Researcher: The target is LolB, an outer membrane lipoprotein insertase from Simiduia: MTRISNLLCSWRQLALVLAGALLLQACAGKHIPVPADALLDQREQQLMRLEHWSFKGKLGVKAPGESASIYITWDQQKQDYVISLQGPLGQGSAKVLGSNSGATLEQDGEHYQSDDVETLVFQQFGWQLPVHQLKYWLRALPSPASADRRQLMRDEQGLLLSQQQAGWRMEYSQYHWVGEQALPGKIKAESSSLGVRLILVINQWQLGAKTLGANQ

The starting minibinder is: SEEEQRELDRRMRRLHREFMTPLYEYYKSGGPLSDEEKEELKEEYREYQRRLDELEERARRSGLSAASSFFYRLRRRFVEYFFRQFLNNQ

The predicted pose of the binder on its target:
Amino acid sequence: MTRISNLLCSWRQLALVLAGALLLQACAGKHIPVPADALLDQREQQLMRLEHWSFKGKLGVKAPGESASIYITWDQQKQDYVISLQGPLGQGSAKVLGSNSGATLEQDGEHYQSDDVETLVFQQFGWQLPVHQLKYWLRALPSPASADRRQLMRDEQGLLLSQQQAGWRMEYSQYHWVGEQALPGKIKAESSSLGVRLILVINQWQLGAKTLGANQ
Amino acid sequence: SEEEQRELDRRMRRLHREFMTPLYEYYKSGGPLSDEEKEELKEEYREYQRRLDELEERARRSGLSAASSFFYRLRRRFVEYFFRQFLNNQ
Repeated sequence: MTRISNLLCSWRQLALVLAGALLLQACAGKHIPVPADALLDQREQQLMRLEHWSFKGKLGVKAPGESASIYITWDQQKQDYVISLQGPLGQGSAKVLGSNSGATLEQDGEHYQSDDVETLVFQQFGWQLPVHQLKYWLRALPSPASADRRQLMRDEQGLLLSQQQAGWRMEYSQYHWVGEQALPGKIKAESSSLGVRLILVINQWQLGAKTLGANQ
Repeated sequence: SEEEQRELDRRMRRLHREFMTPLYEYYKSGGPLSDEEKEELKEEYREYQRRLDELEERARRSGLSAASSFFYRLRRRFVEYFFRQFLNNQ
């Protein structure tokens, strides 16, 4: 009797594994989010499922020999998003309109398209910004596109203080409450491989439907 | 004028795309570059820089403002940094 035949006698299970592997390869350009592990609390799970949100803020970018500030707004509506960028003193503007099928950049009446928003950003701005992961990181959530959840640290209230994913380190601070959610007011992000440091200061979050006349 | 400034910005963006598109394809391929390919890329980078310097000089002579150059300066610095890192990793 051969114990090796026990490992190979279940050809249907082998066929299912091979079929699953082929499907994963065929879907390499379409990421299916994996639910967060036990490291997400109930608030974070609700935030992960939120389909409508926006923020306004100021993005500081530091690279060797140069630093700049960019005013940024991000409006997310399900899989669709609009990212608006404006230079200091109202100088220069650009808008990225994205979806599951690709993105368009509008600048000075010109339109540029790509199937991949990250390619579009690189070609137009010269930097590698992980746009698909940013929509999670900006809300202090781990991205489902990366299995790497090392360096995840929380405060006593369970709010994310830092994480590392995809070669980026993020630090979160200046949390404030937006309804039942706590969202960061300041994010520091760094990629040593790209030599880029980002500081995002968020002065306004909006979740769900617009709020009319709601000042404190 | 604003029209002259927009035309300058478009020309700089086109020059940038002409350099970056093939460079990005090399980067995405992940393969090592031959010494000949490295030297060709270095020469293309130098020519890209020369053409940008020429446009900057023409703009300065025409009195065009630095305001239109904000994204240009940022882009130029990121491209320089990316290119050096790309070559160093070969």

How does it sit?

Modeller: All structures and binding changes here are computed predictions, not observations. The binder's first helix pairs R10 with target E110 and R13 with target D108 and E110, and rests M20 and Y24 against target F122. Its loop residue F70 lies on target A68, I70, G87 and P88. Its third helix presents F71, F78, Y81 and F82 to a largely nonpolar surface. This design is the current lead.

Researcher: In the first helix, binder R13 touches target Q107 besides forming its salt bridges. With R13M, would binding get stronger?

Modeller: No, predicted binding stays about the same. Methionine only grazes target Q107, Y112 and Q124, so those salt bridges seem dispensable. The current lead stays.

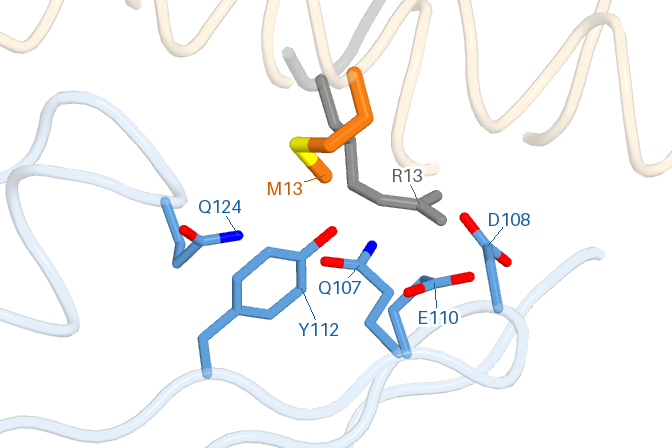
R13M, with the old side chain gray, the new one orange and target Q107, D108 and E110 among the blue residues. Throughout, dashed lines are the polar contacts of just the one model drawn; the text follows the consensus of the predictions, so the two can differ.

Researcher: R13H+M20G+F78W changes that arginine, the methionine on target F122, and the phenylalanine against target V61, G126, W127 and V196. Would you expect it to destabilise the complex?

Modeller: Yes, the complex is likely much less stable. No reliable pose emerges, so contacts cannot explain it. Glycine may loosen the helix, or tryptophan may crowd its site.

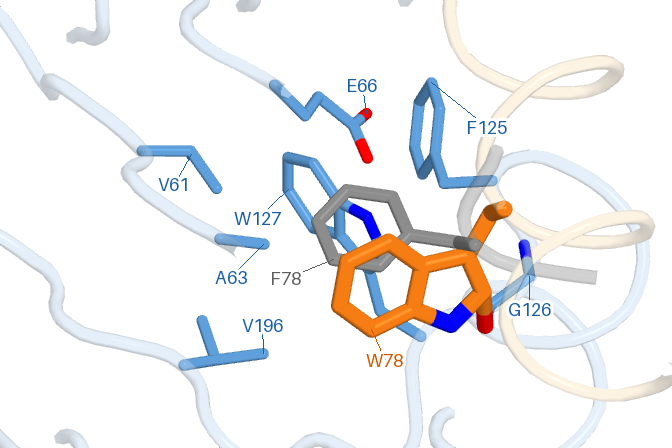
F78W near target V61, G126, W127 and V196.

Researcher: Binder R10 forms a salt bridge with target E110. Does the R10H mutant bind better?

Modeller: No, about the same in the prediction. Histidine lies against target E110 and hydrogen-bonds to it, which apparently serves as well as the charge pair.

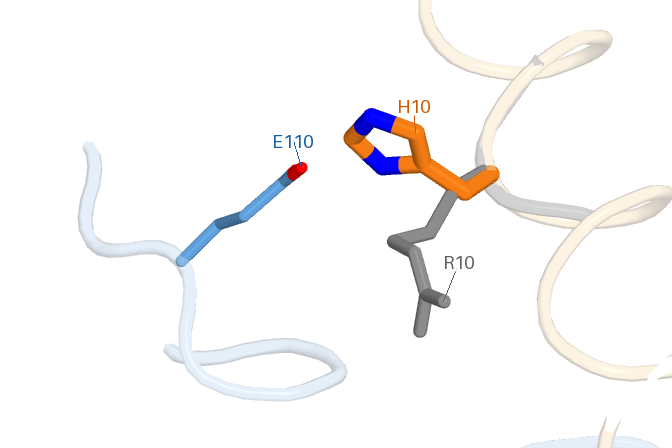
R10H beside target E110, with the old binder overlaid on the new pose.

Researcher: R13A+F70Y+F71M alters the bridging arginine, the loop ring and its neighbour, which touches target G92, S93 and F125. Would binding strengthen?

Modeller: No, it is predicted to weaken. Alanine loses the salt bridges, tyrosine trades target I70 for a hydrogen bond to the backbone of target S69, and methionine keeps only target G92. Reduced nonpolar packing may be the cost, though no replacement is isolated.

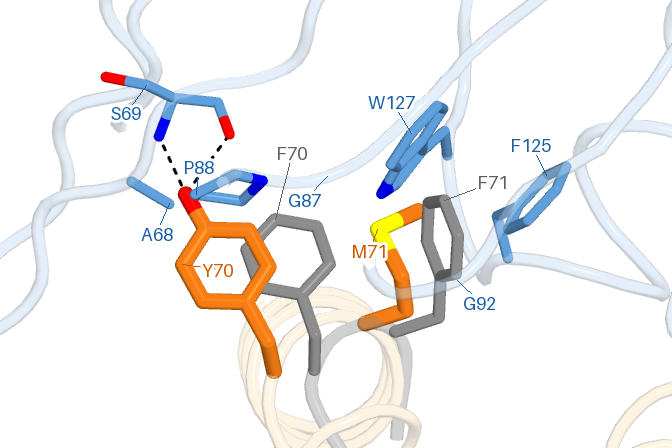
F70Y+F71M near target S69, P88, G92 and F125.

Researcher: Binder Y27 hydrogen-bonds to target Q128, and binder L74, in the third helix, skims target E66, A68 and I70. Binder Y81 covers target P64 and L194 and bonds to the G195 backbone. Would Y27E+L74A+Y81V destabilise the complex?

Modeller: Yes, it likely would. Glutamate finds no lasting partner, alanine meets target W127, and valine retains only target L194. The smaller side chains probably bury less surface between them.

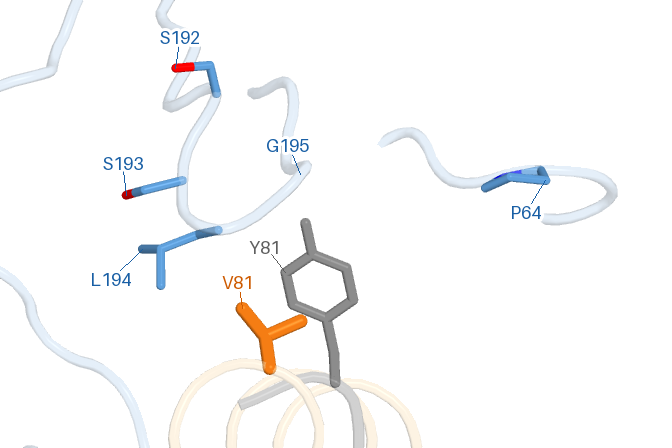
Y81V near target P64, L194 and G195.

Researcher: Binder R13 pairs with the target's acids, loop A67 brushes target Q91, and binder F82 rests on target F122 and Q128. Is binding better with R13E+A67R+F82Y?

Modeller: No, it is modelled as worse. The new arginine and tyrosine keep their predecessors' contacts, while glutamate loses the salt bridges. Since methionine is tolerated there, repulsion from target D108 and E110 is a plausible cause.

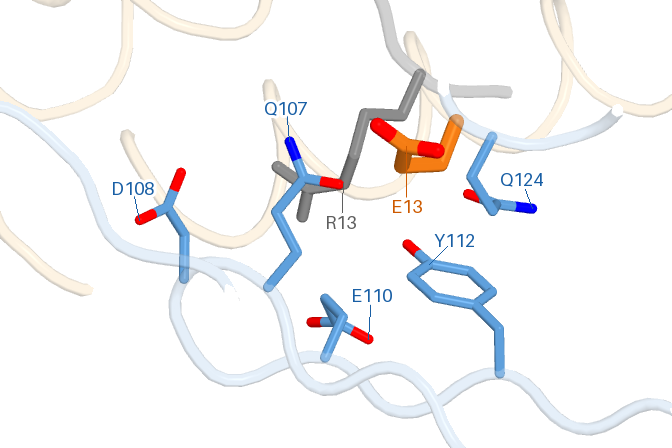
R13E near target Q107, D108 and E110.

Researcher: R6N+F70S+F82I replaces a first-helix arginine touching target D108, the loop ring on target P88 and its neighbours, and the ring on target F122 and Q128. Would binding get stronger?

Modeller: No, it is expected to weaken. The pose is too uncertain to assign contacts, though removing both rings could cost hydrophobic packing.

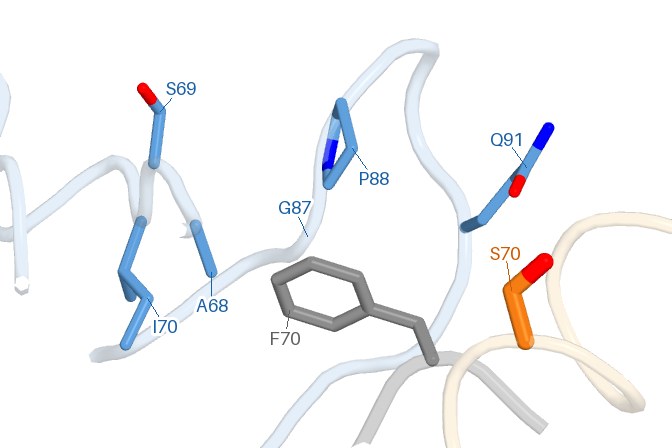
F70S overlaid on the earlier pose, near target A68, I70, G87 and P88.

Researcher: In the first helix, binder D9 sits near the like-charged target D108, R10 pairs with target E110, and K28 has no stable partner. Would you expect D9H+R10S+K28R to destabilise the complex?

Modeller: No, stability likely stays the same. The charge conflict disappears, serine hydrogen-bonds to target E110 and arginine to target T119. However, the pose shifts and binder F71 leaves target F125, so gains and losses may cancel.

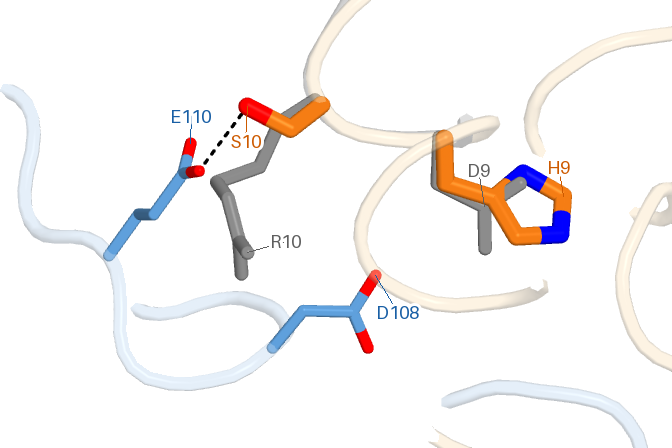
D9H+R10S beside target D108 and E110.

Researcher: K28Q+F78Q+Y81I changes that free lysine and the third-helix rings around target W127 and L194. Does it bind better?

Modeller: No, predicted binding is about the same. Binder Q28 and I81 make only glancing contact, but Q78 stays against target W127 and hydrogen-bonds to the target's L194 backbone. That bond, with some repacking of binder F70, may offset the lost rings.

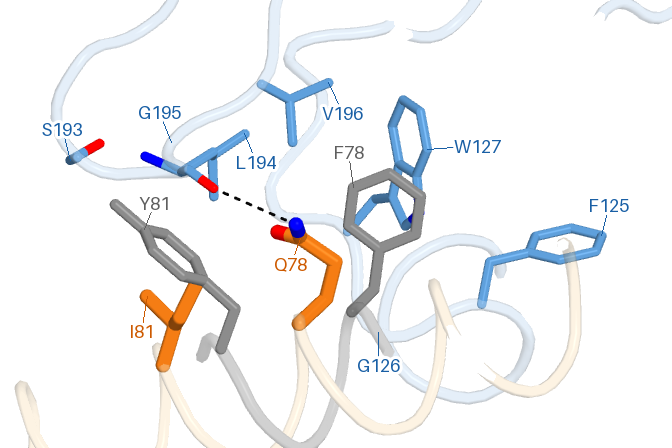
F78Q+Y81I near target W127, S193 and L194.

Researcher: Binder H16 hydrogen-bonds to the backbone of target Q123, R17 bonds to target Y112, and F71 lies on target G92, S93 and F125. Would H16S+R17H+F71H strengthen binding?

Modeller: No, computed binding hardly moves. Both first-helix bonds go, but binder H71 hydrogen-bonds to target Q107 and the G92 backbone, perhaps compensating.

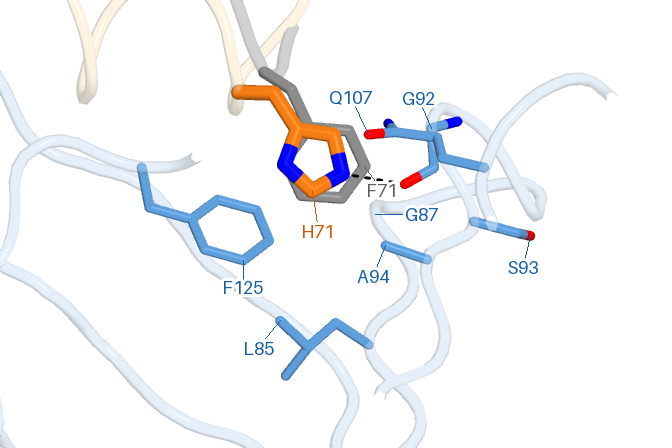
F71H near target G92, Q107 and F125.

Researcher: Would Y81R alone, replacing the tyrosine against target P64, L194 and G195, destabilise the complex?

Modeller: No, it is likely about as stable. Arginine lies along target P64 and G195 and bonds to the L194 and G195 backbone. Its long chain and polar tip seem an adequate substitute.

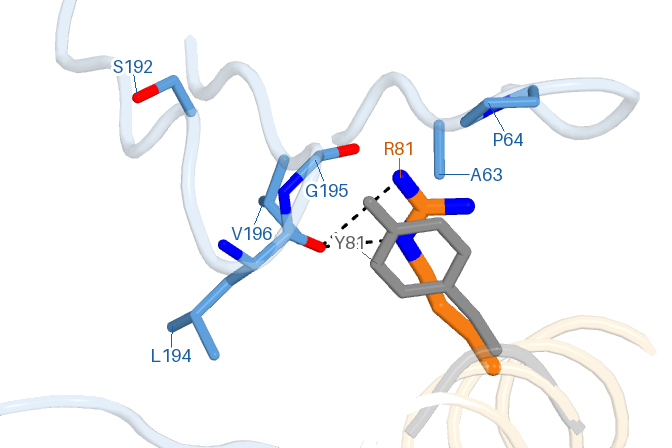
Y81R near target P64, L194 and G195.

Researcher: Binder R75, in the third helix, leans on target F125. Is binding better with R75K?

Modeller: No, it is predicted to be worse, so the starting design remains the current lead. Lysine still touches target F125, but contacts elsewhere with target Q107, D108 and G126 are lost. Arginine's broad, flat tip may seat the binder better against the aromatic ring.

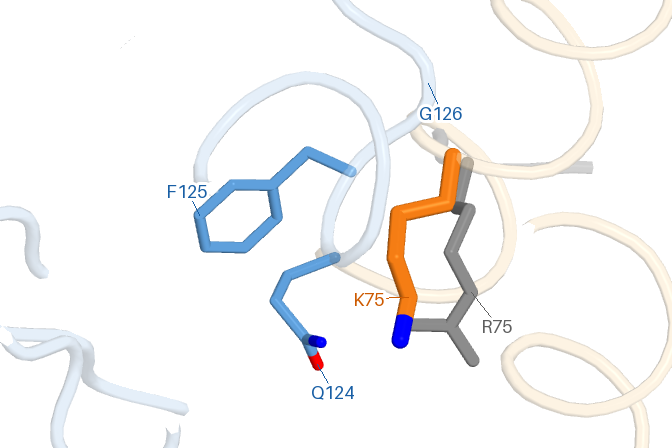
R75K beside target Q124, F125 and G126.

Researcher: Binder S69, in the loop, has no persistent target contact. If the binder carried S69D, would binding get stronger?

Modeller: Yes, predicted binding strengthens, and this mutant becomes the current lead. Aspartate hydrogen-bonds to target Q107, and binder F71 gains contact with target I70. A carboxylate is a good acceptor for glutamine's amide and probably anchors the loop.

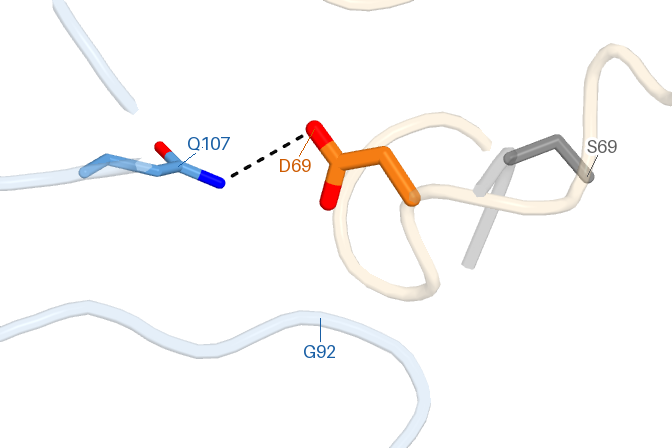
S69D near target G92 and Q107.

Researcher: In the current lead, M20 touches target F122, third-helix R77 touches target E66, and Y81 lies on target P64 and S193 through G195. Would you expect M20N+R77G+Y81F to destabilise the complex?

Modeller: No, the complex is likely stabilised, and all three replacements carry forward. Asparagine hydrogen-bonds to the backbone of target F122 and Q123, and binder L23 joins the packing on F122. Glycine nearly lets go of target E66, while phenylalanine keeps most of tyrosine's contacts. The new backbone bonds may drive the gain, but their share is not isolated.

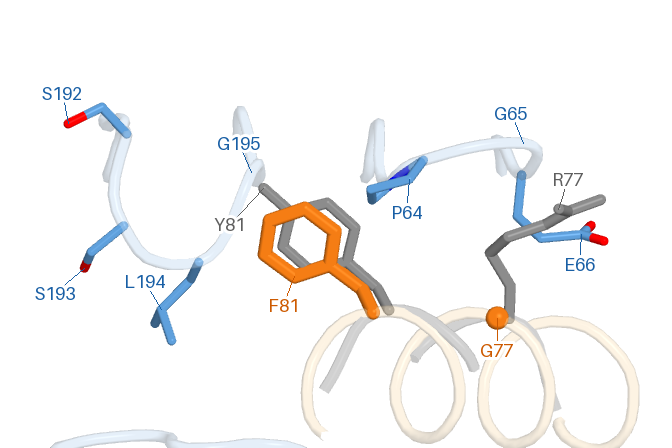
R77G+Y81F near target P64, E66, L194 and G195.

Researcher: Binder Y27 bonds to target Q128, L74 now rests on target A68, and F82 on target F122 and Q128. Is binding better with Y27L+L74F+F82N?

Modeller: Yes, it is modelled as better, making this the current lead. Leucine settles on target F122, and phenylalanine spreads across target V61, A63, E66 and A68. Asparagine keeps target F122 and bonds to the G126 backbone. Fuller cover of the target's strands and the added bond may both help.

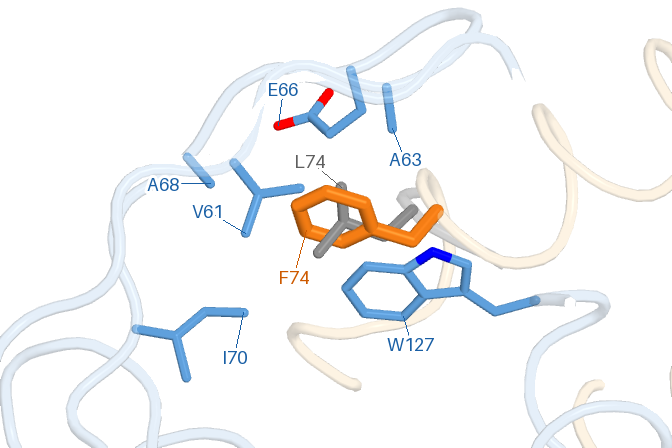
L74F near target V61, A63, E66 and A68.

Researcher: Binder R17 now lies against target Y112, Q123 and Q124. Would R17E strengthen binding?

Modeller: No, it is expected to stay about the same, and the current lead stands. Glutamate hydrogen-bonds to target Q124, while binder R13 swaps its salt bridge with target E110 for a bond to target Y112, apparently an even trade.

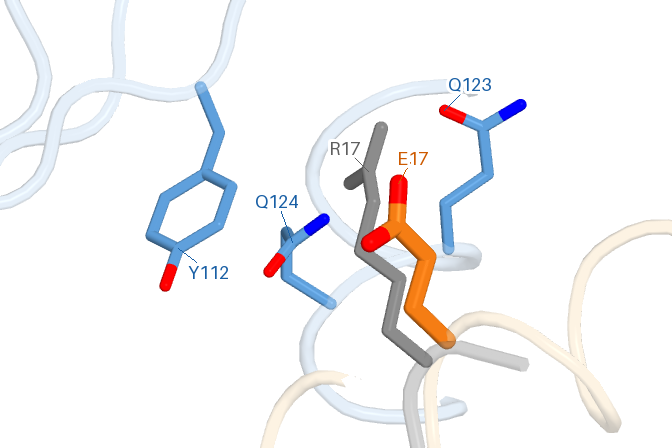
R17E beside target Y112, Q123 and Q124.

Researcher: Binder Y26 in the first helix and S68 in the loop have no regular partners, and Q85 in the third helix just reaches target S193. Would Y26L+S68D+Q85P destabilise the complex?

Modeller: Yes, the predicted loss is large. None of the new residues holds onto the target, and binder D69 loses its bond to target Q107, although other contacts appear. Proline may disrupt the helix, or the adjacent aspartates may repel each other and distort the loop.

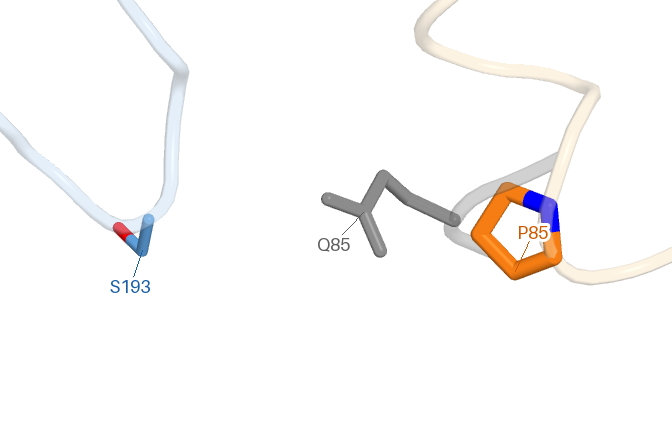
Q85P near target S193.

Researcher: Which design is best overall?

Modeller: The one carrying M20N+Y27L+S69D+L74F+R77G+Y81F+F82N, which has a confidently modelled interface and is predicted to bind far better than the start: SEEEQRELDRRMRRLHREFNTPLYEYLKSGGPLSDEEKEELKEEYREYQRRLDELEERARRSGLSAASDFFYRFRRGFVEFNFRQFLNNQ

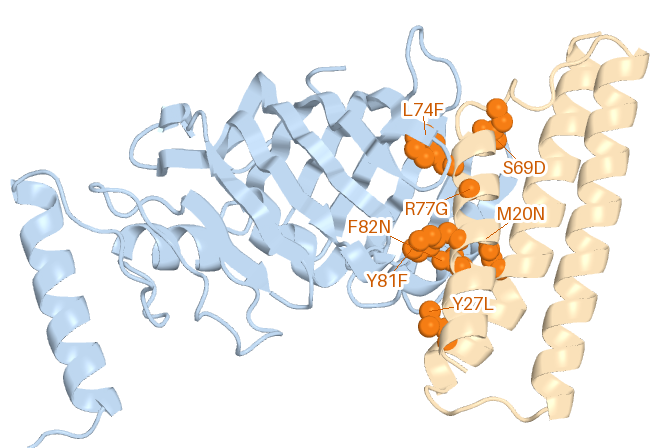
The final complex, with the target pale blue, the binder pale orange and side chains that differ from the start as orange spheres.

Researcher: What does this target want from a binder?

Modeller: The predictions favor nonpolar packing supported by short hydrogen-bonding side chains. Binder phenylalanines at 70, 71, 74, 78 and 81 cover the target's strands and loops, while L23, Y24 and L27 gather around target F122. Binder D69 bonds to target Q107 and is the only replacement to help on its own. Binder N20 and N82 reach the target's backbone, though each arrives with other replacements.

They also favor arginine over lysine at binder position 75. Positions 10, 13, 17 and 81 allow some variety, and polar residues at 71 and 78 are tolerated in mutants where they form hydrogen bonds. With less certainty, because the evidence comes from combined replacements, they argue against replacing binder F70, shrinking 74, or placing glutamate at 13, glycine at 20, aspartate at 68, tryptophan at 78 or proline at 85.